Binder design notes: a two-helix minibinder against an actinomycete DUF2867 domain-containing protein

The target is a DUF2867 domain-containing protein from Actinomycetes.

Target sequence: MFTRTSILEGDSPLASAIPRSAFTEHHDTVVAAPPTRVWDALMTTRWADLALARPLFAIRSLGRLELANTLVTDPRGPGRPIHVDPPHYYSSGMVGRPWEPRADAQRPIESLDQLREFAEPGWLRYGMDFRLTPLPGSRTHLETTTRCDPTDEVARRRFRAYWAVIRPFSGLLRRDLLRAIRTRAEHGG

Starting design: MKFEDLSKKAKKKAIAFSYGFDFAIGNNGLQPFYEKVLNGGKLTEEEKEEKDRIFFKNMYDFLMS

Predicted structure:
Amino acid sequence: MFTRTSILEGDSPLASAIPRSAFTEHHDTVVAAPPTRVWDALMTTRWADLALARPLFAIRSLGRLELANTLVTDPRGPGRPIHVDPPHYYSSGMVGRPWEPRADAQRPIESLDQLREFAEPGWLRYGMDFRLTPLPGSRTHLETTTRCDPTDEVARRRFRAYWAVIRPFSGLLRRDLLRAIRTRAEHGG
Amino acid sequence: MKFEDLSKKAKKKAIAFSYGFDFAIGNNGLQPFYEKVLNGGKLTEEEKEEKDRIFFKNMYDFLMS
Repeated sequence: MFTRTSILEGDSPLASAIPRSAFTEHHDTVVAAPPTRVWDALMTTRWADLALARPLFAIRSLGRLELANTLVTDPRGPGRPIHVDPPHYYSSGMVGRPWEPRADAQRPIESLDQLREFAEPGWLRYGMDFRLTPLPGSRTHLETTTRCDPTDEVARRRFRAYWAVIRPFSGLLRRDLLRAIRTRAEHGG
Repeated sequence: MKFEDLSKKAKKKAIAFSYGFDFAIGNNGLQPFYEKVLNGGKLTEEEKEEKDRIFFKNMYDFLMS
């Protein structure tokens, strides 16, 4: 059985890409389904499946509620997989500036190597991964981790201010995602 | 539960929360689009695409941070 400390201690592909994570979040749950079903649920979960996301889509999309049908793992979006080992490991990754509102405050990343090698000042290197570990009785330990490393002191101060405000909401949103995955895996099909 | 199924009171609270949250963090890239639509204007296709890009950037930043 894998322990939570192995992810926090930098033994994951994402941890290898971002070994110094100044801001880290970890969440987990146990799913009553084998890893292959949890994997399928992860890869088919839509924003609409997240209860906390629905009002944000309804208001902030300005009537474009169909945008909530987008997969959280949409291959064209920032949450897309850049490293996978199905059905056990999934990682996304990005370089951006969450404290800036503009769409061009992001740099697309296609691999964990690109994430590891990015060194330009004024940015945040960040990623979200999932680890699916089999448990006895056809169950899965589903874990997700965020690792965030600002590339200089200016970026660190700006992200810290941003994160101080959004961290509680981000954590709730991540747990809502885990719940949605669990529900889909245990009750879907 | 869908947003449109919320009471008018709940919708107003959700809107106020979302606006206050964006303002508090200084991440208000959607404001010009809100103002245009609230004043009865229609977004062009280019504006819709830009709004959607900013919207998804914000959502993934919320999720991934």

Everything below, structures and outcomes alike, was computed rather than measured: the verdicts are predictions of binding taken from a model's own scoring of the interface.

Trial 1 set L43V/K48S/Y60F/M64L against the starting design, which served as the first reference. In silico, L43V/K48S/Y60F/M64L should lower affinity for the target, and by a wide margin, so the reference stayed as it was. In the reference, Tyr60 on the binder's second helix hydrogen-bonded to the target's Trp47 and lay against target residues Val72, Pro78 and Gly79. Met64, near the end of that helix, sat among the target's Met94, Tyr126, Gly127 and Met128. Leu43 in the loop and Lys48 had little or no contact. The model could not settle on a reliable pose for the variant, so its new contacts are unknown. Phenylalanine lacks tyrosine's hydroxyl, and losing that polar group may have contributed, but four replacements came together and none can be singled out.

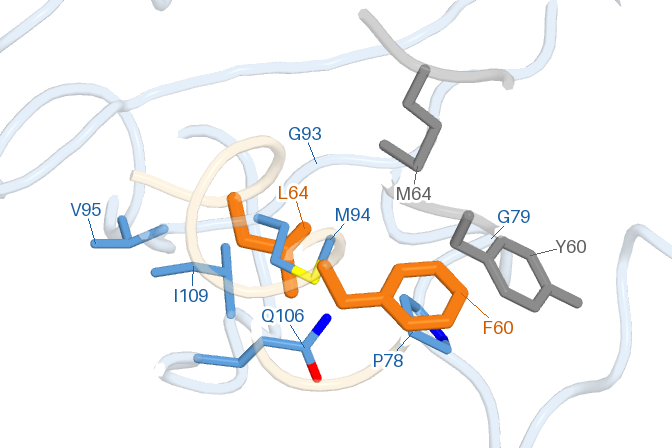
Close-up of Y60F and M64L, the variant laid onto the earlier design's pose, with the old side chains gray, the new ones orange and target residues including Pro78, Gly79 and Met94 in blue. Here and below, any dashes link polar atoms that lie close in one sampled model; the text follows the consensus of the predictions, so the two can differ.

Trial 2 made a single replacement, M59L, on the second helix. Given M59L, the variant was expected to fall far short of the reference in binding the target, and the reference was kept. Met59 had nestled against the target's Trp47, Leu56 and Phe57, a greasy, partly aromatic patch. Again no trustworthy pose came out, so there are no new contacts to compare. Both side chains are nonpolar, so polarity is not the issue; perhaps the longer, unbranched methionine simply fills this spot better than leucine.

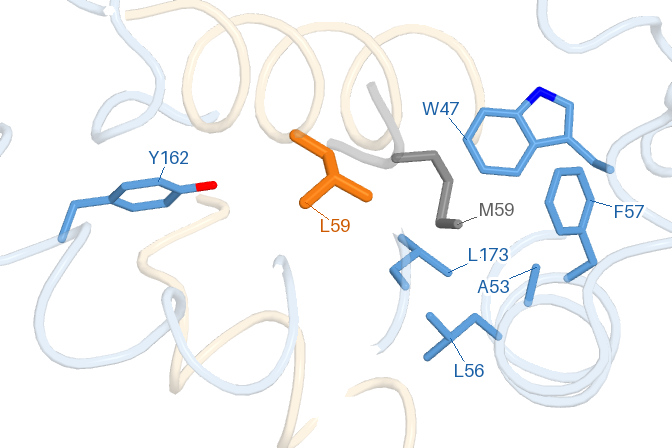
Close-up of M59L, the variant laid onto the earlier design's pose, with target residues Trp47, Ala53, Leu56 and Phe57 among those drawn.

Trial 3 tested K51F, alone, near the start of the second helix. The binder with K51F should bind the target more avidly than the reference, and it became the new reference. Lys51 had hydrogen-bonded to the backbone of the target's Ser61 and rested on Leu62. Phe51 gave up that hydrogen bond but still covered Ser61 and Leu62. An aromatic ring probably suits the nonpolar Leu62 better than a charged amine does. Nearby, binder Tyr34 gained a hydrogen bond to the backbone of the target's Arg60, while binder Asn27 and Lys57 each lost one to the target's backbone.

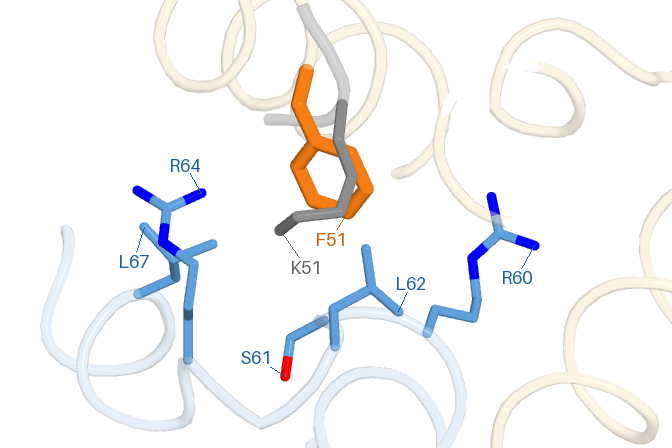
Close-up of K51F, with target residues Arg60, Ser61, Leu62, Arg64 and Leu67 drawn.

Trial 4 combined E4K/F56L/S65A. Should the binder carry E4K/F56L/S65A, its affinity for the target was predicted to rise, so all three replacements were carried forward alongside Phe51. Residue 4, on the first helix, had no lasting contact with the target before or after. On the second helix, Leu56 kept Phe56's contacts with the target's Phe57, Leu67 and Thr70 but left Trp47 and Pro78. At the C-terminal tail, Ser65 had only grazed the target, whereas Ala65 settled against Phe159 and its backbone hydrogen-bonded to Trp163. A small nonpolar side chain may sit more easily beside Phe159, though the trial cannot say which replacement mattered.

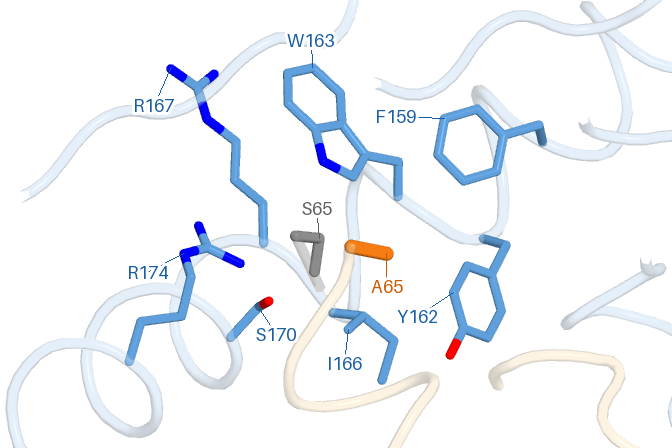
Close-up of S65A, with target residues Phe159, Trp163, Ile166 and Arg174 among those drawn.

Trial 5 brought in I25L/L30Y/L43V. With I25L/L30Y/L43V, the binder may well bind the target far less avidly, and the reference was unchanged. On the first helix, Leu25 touched the same target residues as Ile25 had: Tyr162, Val165 and Ile166. Tyr30 even gained a hydrogen bond to the target's Arg60, and position 43 was marginal throughout. Elsewhere, binder Ser18 lost a hydrogen bond to the backbone of the target's Ile59. These contacts do not account for so large a predicted drop.

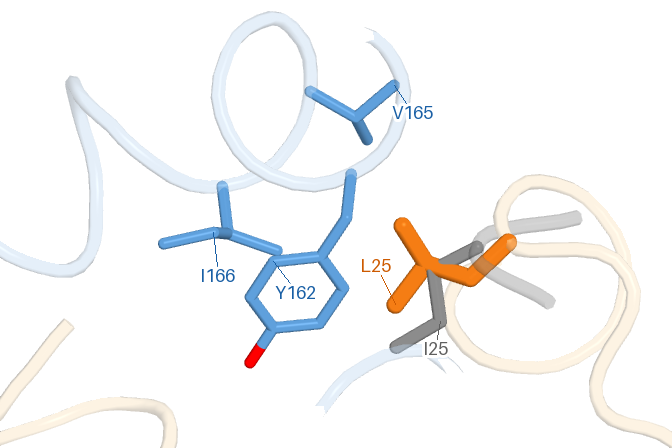
Close-up of I25L, with target residues Tyr162, Val165 and Ile166 drawn.

Trial 6 applied F21L/F51W/N58S/F62Y. In silico, F21L/F51W/N58S/F62Y should lower affinity for the target, and the reference stood. Phe21 on the first helix had lain against the target's Ile166 and Phe169; Leu21 reached neither. Trp51 kept Leu62 but exchanged Ser61 and Arg64 for Arg60, including a hydrogen bond to Arg60's backbone. Ser58 was as marginal as Asn58. Tyr62 stayed on Ile166, added Phe169 and kept its backbone hydrogen bond to Ser170. The smaller, non-aromatic side chain at 21 may explain part of the loss, but the replacements were not separated.

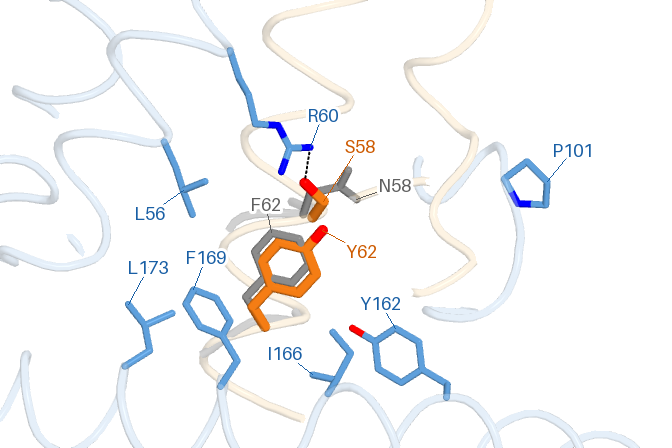
Close-up of F62Y and N58S, with target residues Arg60, Pro101, Ile166 and Phe169 among those drawn.

Trial 7 introduced Y34I/R53K/F55V/L56K. Given Y34I/R53K/F55V/L56K, the variant was expected to fall far short of the reference in binding the target, which therefore remained. Ile34 still met the target's Leu62 but lost tyrosine's hydrogen bond to the backbone of Arg60. Val55 kept Phe57 and Leu67 but no longer reached Arg60 and Ser61. Lys56 lost all of Leu56's contacts with Phe57, Leu67 and Thr70, while residue 53 was peripheral in both forms. A charged lysine is a poor match for a largely nonpolar patch, which is a likely contributor here.

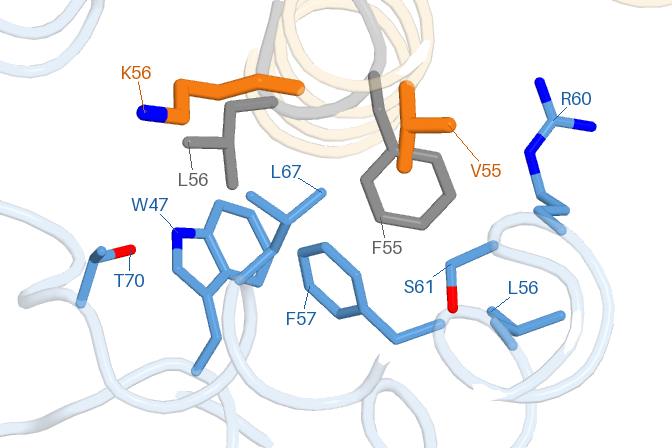
Close-up of F55V and L56K, with target residues Phe57, Arg60, Ser61, Leu67 and Thr70 among those drawn.

Trial 8 tried I15F/P32I/F51H. The binder with I15F/P32I/F51H should bind the target less avidly than the reference, which was retained. On the first helix, Phe15 met the target's Leu62 just as Ile15 had, while Ile32 only brushed Arg102, where Pro32 had made firmer contact. His51 kept Ser61 and Leu62 but lost Arg64. Histidine is smaller and more polar than phenylalanine, which may suit Leu62 less well.

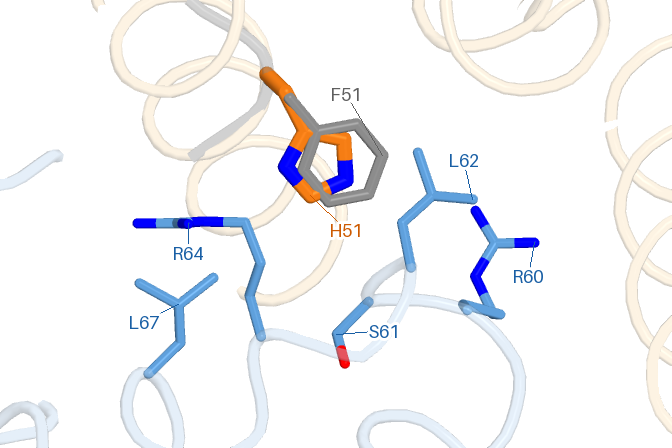
Close-up of F51H, with target residues Arg60, Ser61, Leu62, Arg64 and Leu67 drawn.

Trial 9 carried I25V/K57F/L63R. Should the binder carry I25V/K57F/L63R, its affinity for the target was predicted to fall steeply, and the reference did not move. Val25 preserved every contact of Ile25. Phe57 stayed on the target's Pro78 and Met94 but lost lysine's hydrogen bond to Tyr126 and its contact with Asp104. Leu63 had been set among Trp47, Met128, Leu173, Arg174 and Leu177; Arg63 kept the first two, gained Val72 and a hydrogen bond to its backbone, and lost both leucines. Placing a charge in this mostly nonpolar pocket probably cost binding, though Phe57 may share the blame.

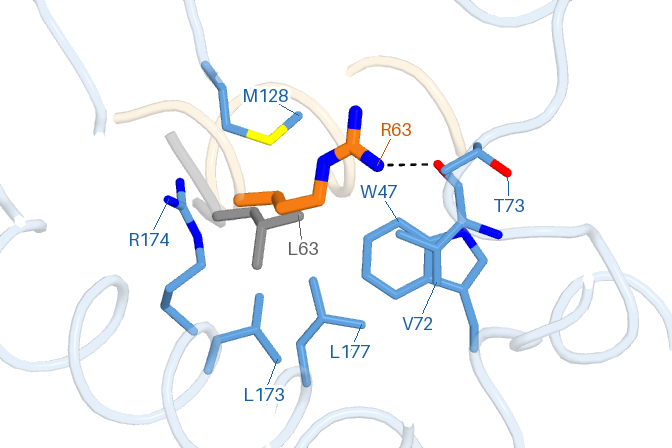
Close-up of L63R, with target residues Trp47, Val72, Met128, Leu173 and Leu177 among those drawn.

Trial 10 assembled L43Q/I54F/Y60F/A65T. With L43Q/I54F/Y60F/A65T, the binder may well bind the target less avidly, so the reference held. Gln43 was as marginal as Leu43, and Phe54 moved from the target's Arg102 to Ala103. Phe60 kept Pro78, Gly79 and Met94 and added Trp47 and Met128, but lost tyrosine's hydrogen bond to Ser92. Thr65 kept alanine's contacts and added Tyr126 and Cys148. Most contacts were kept or gained, so they explain little; the lost hydroxyl at 60 is one possible factor.

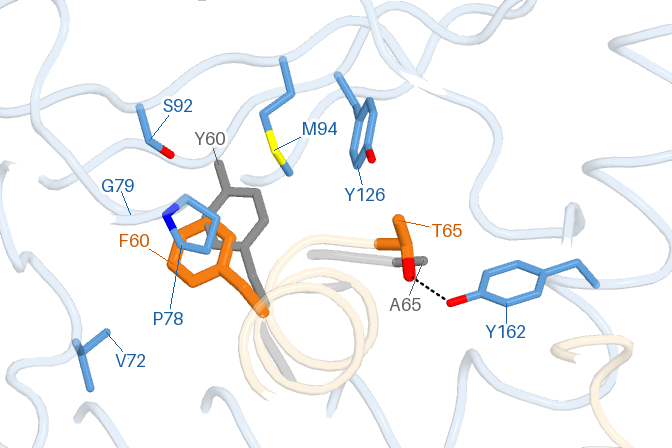
Close-up of A65T and Y60F, with target residues Pro78, Gly79, Ser92, Met94 and Tyr126 among those drawn.

Trial 11 placed D22A/G26L/N27A/G29A along the first helix. In silico, D22A/G26L/N27A/G29A should raise affinity for the target, and all four replacements entered the new reference. Asp22 had formed a salt bridge with the target's Arg60; Ala22 gave that up and lay against Phe169. Leu26 met Leu56 and Arg60, where Gly26 had made only fleeting contact. Ala27 exchanged Pro101 for Arg60, and Ala29 rested on Pro101 and Arg102. The added nonpolar surface may have outweighed the lost salt bridge, but the four were never tested apart.

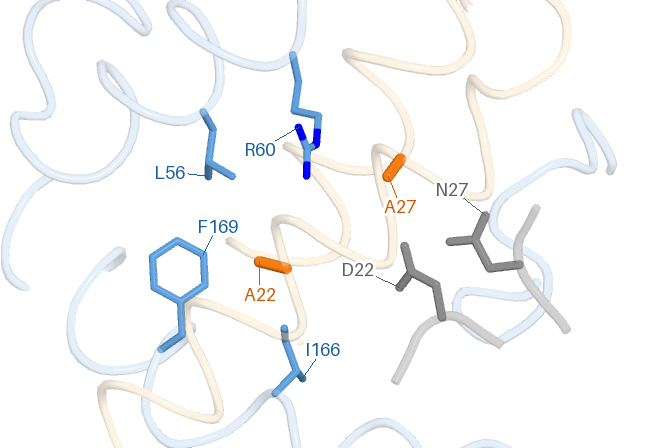
Close-up of N27A and D22A, the old binder laid onto the new pose, with target residues Leu56, Arg60, Ile166 and Phe169 drawn.

Trial 12 set A22F/F23R/L56V/A65N against this reference. Given A22F/F23R/L56V/A65N, the variant was expected to fall short of the reference in binding the target, and nothing was carried forward. Phe22 gained contacts with the target's Leu56, Ile166 and Ser170. Phe23, by contrast, had lain against Pro55, Leu56, Ile59 and Arg60, with a backbone hydrogen bond to Arg60; Arg23 lost all of this. Val56 kept Leu67 but not Phe57 or Thr70, and Asn65 lost its firm contacts with Phe159 and Trp163. Arg23 also brought a positive charge close to Arg60, a probable source of repulsion.

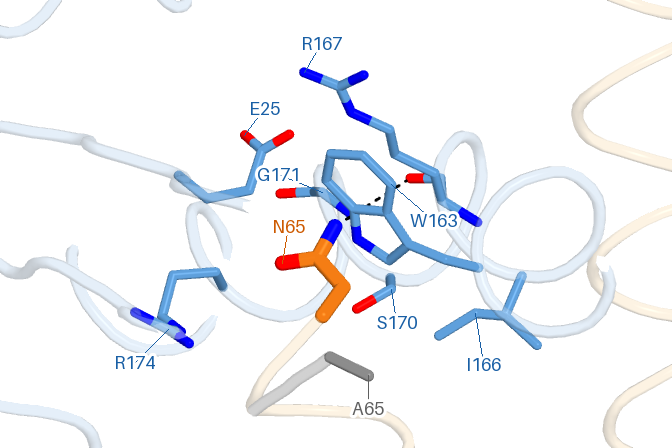
Close-up of A65N, with target residues Trp163, Ile166, Ser170 and Arg174 among those drawn.

Trial 13 tested F23Y/Q31A/D61N/F62E. The binder with F23Y/Q31A/D61N/F62E should bind the target less avidly than the reference, which was kept. Tyr23 lost only the packing against the target's Arg60, and Ala31 was as peripheral as Gln31. Asn61 held on to Pro98 and Tyr126, including the hydrogen bond to Tyr126. Glu62 touched the same residues as Phe62: Ile166, Phe169 and, through its backbone, Ser170. The contacts barely changed, but a negative charge beside two nonpolar side chains is a plausible penalty.

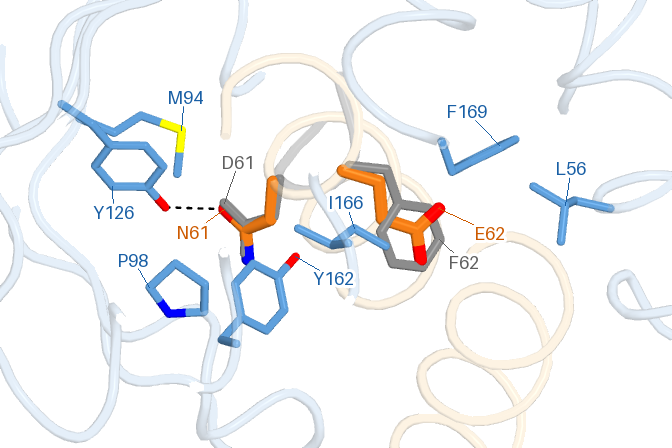
Close-up of F62E and D61N, with target residues Pro98, Tyr126, Ile166 and Phe169 among those drawn.

Trial 14 made one replacement, Q31E, on the first helix. Should the binder carry Q31E, its affinity for the target was predicted to hold roughly steady, so the reference was not replaced. Gln31 had scarcely met the target's Arg102, whereas Glu31 formed a salt bridge with it, as opposite charges can. Meanwhile, binder Lys57 lost a hydrogen bond to the backbone of the target's Arg97, which may have offset the gain.

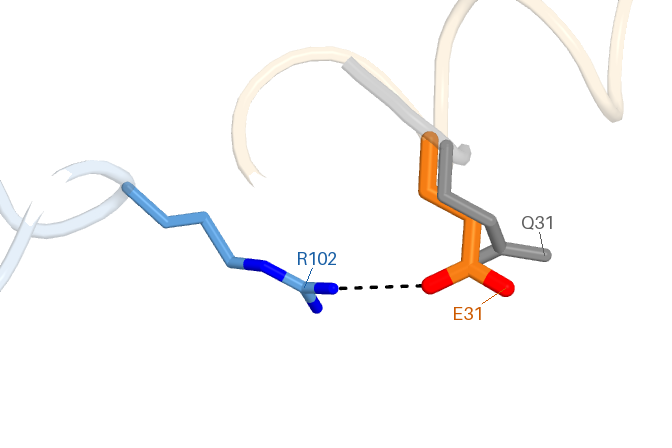
Close-up of Q31E, with target residue Arg102 drawn.

Trial 15 joined F33I/D52K/M59L. With F33I/D52K/M59L, the binder may well bind the target less avidly, and the reference stood once more. Residue 33 was marginal in both forms. Asp52 on the second helix had formed a salt bridge with the target's Arg64 and touched Leu67; Lys52 kept only Leu67. Leu59 held Trp47 and Phe57 but lost Ala53 and Leu56. Swapping a negative for a positive charge near Arg64 probably hurt, and M59L had already fared poorly by itself.

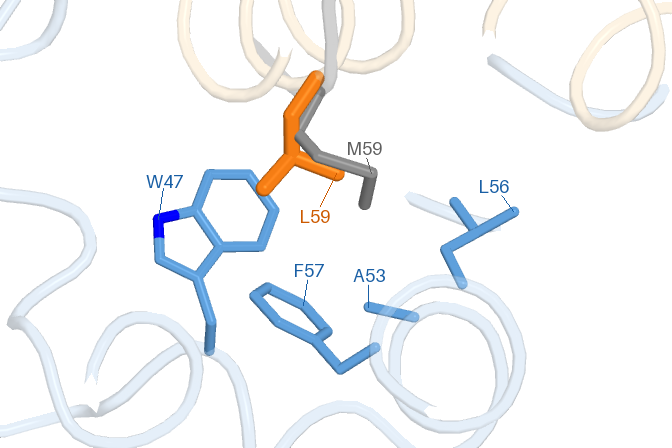
Close-up of M59L, with target residues Trp47, Ala53, Leu56 and Phe57 drawn.

The best design overall was therefore the one from trial 11, carrying E4K/D22A/G26L/N27A/G29A/K51F/F56L/S65A relative to the start. It was predicted to bind far better than the starting design, with a confidently modelled interface.

Final design: MKFKDLSKKAKKKAIAFSYGFAFAILANALQPFYEKVLNGGKLTEEEKEEFDRIFLKNMYDFLMA

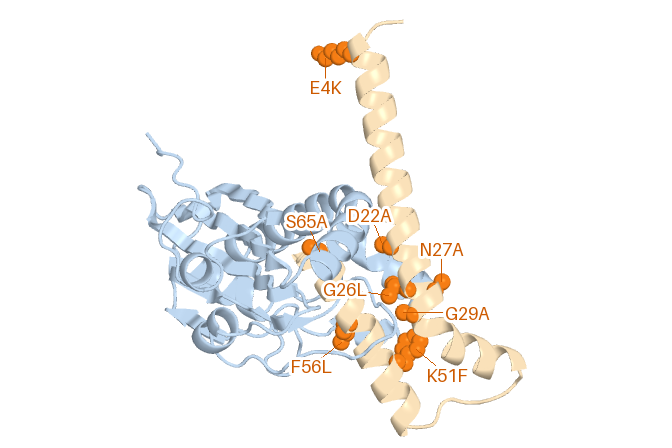
The whole final complex, target pale blue and binder pale orange, with the side chains that differ from the start shown as orange spheres.

What does this target want from a binder? The predictions favor a second helix that presents nonpolar side chains to the target's own nonpolar patches. The clearest evidence comes from single replacements: phenylalanine over lysine at 51, against Leu62, and methionine over leucine at 59, against Trp47, Leu56 and Phe57. Less certainly, because the evidence comes from grouped replacements, they favor leucine at 56 and 63, phenylalanine at 55 and 62, tyrosine at 60 and a small alanine at 65. On the first helix they favor phenylalanine at 23, with alanine at 22, 27 and 29 and leucine at 26, the last four supported only as a set. Polar groups earn a place where they have a partner: Asp52 facing Arg64, Asp61 beside Tyr126, and Lys57 reaching the backbone of Arg97 and Glu100. Position 31 tolerates glutamine or glutamate about equally.

What the predictions count against, though always in mixed company, is charge within nonpolar patches, as with lysine at 56, arginine at 63 or glutamate at 62, and new positive charge close to the target's arginines, as at 23 and 52. Two cautions remain. A new salt bridge or hydrogen bond did not guarantee a better prediction, and similar contacts did not guarantee an equal one.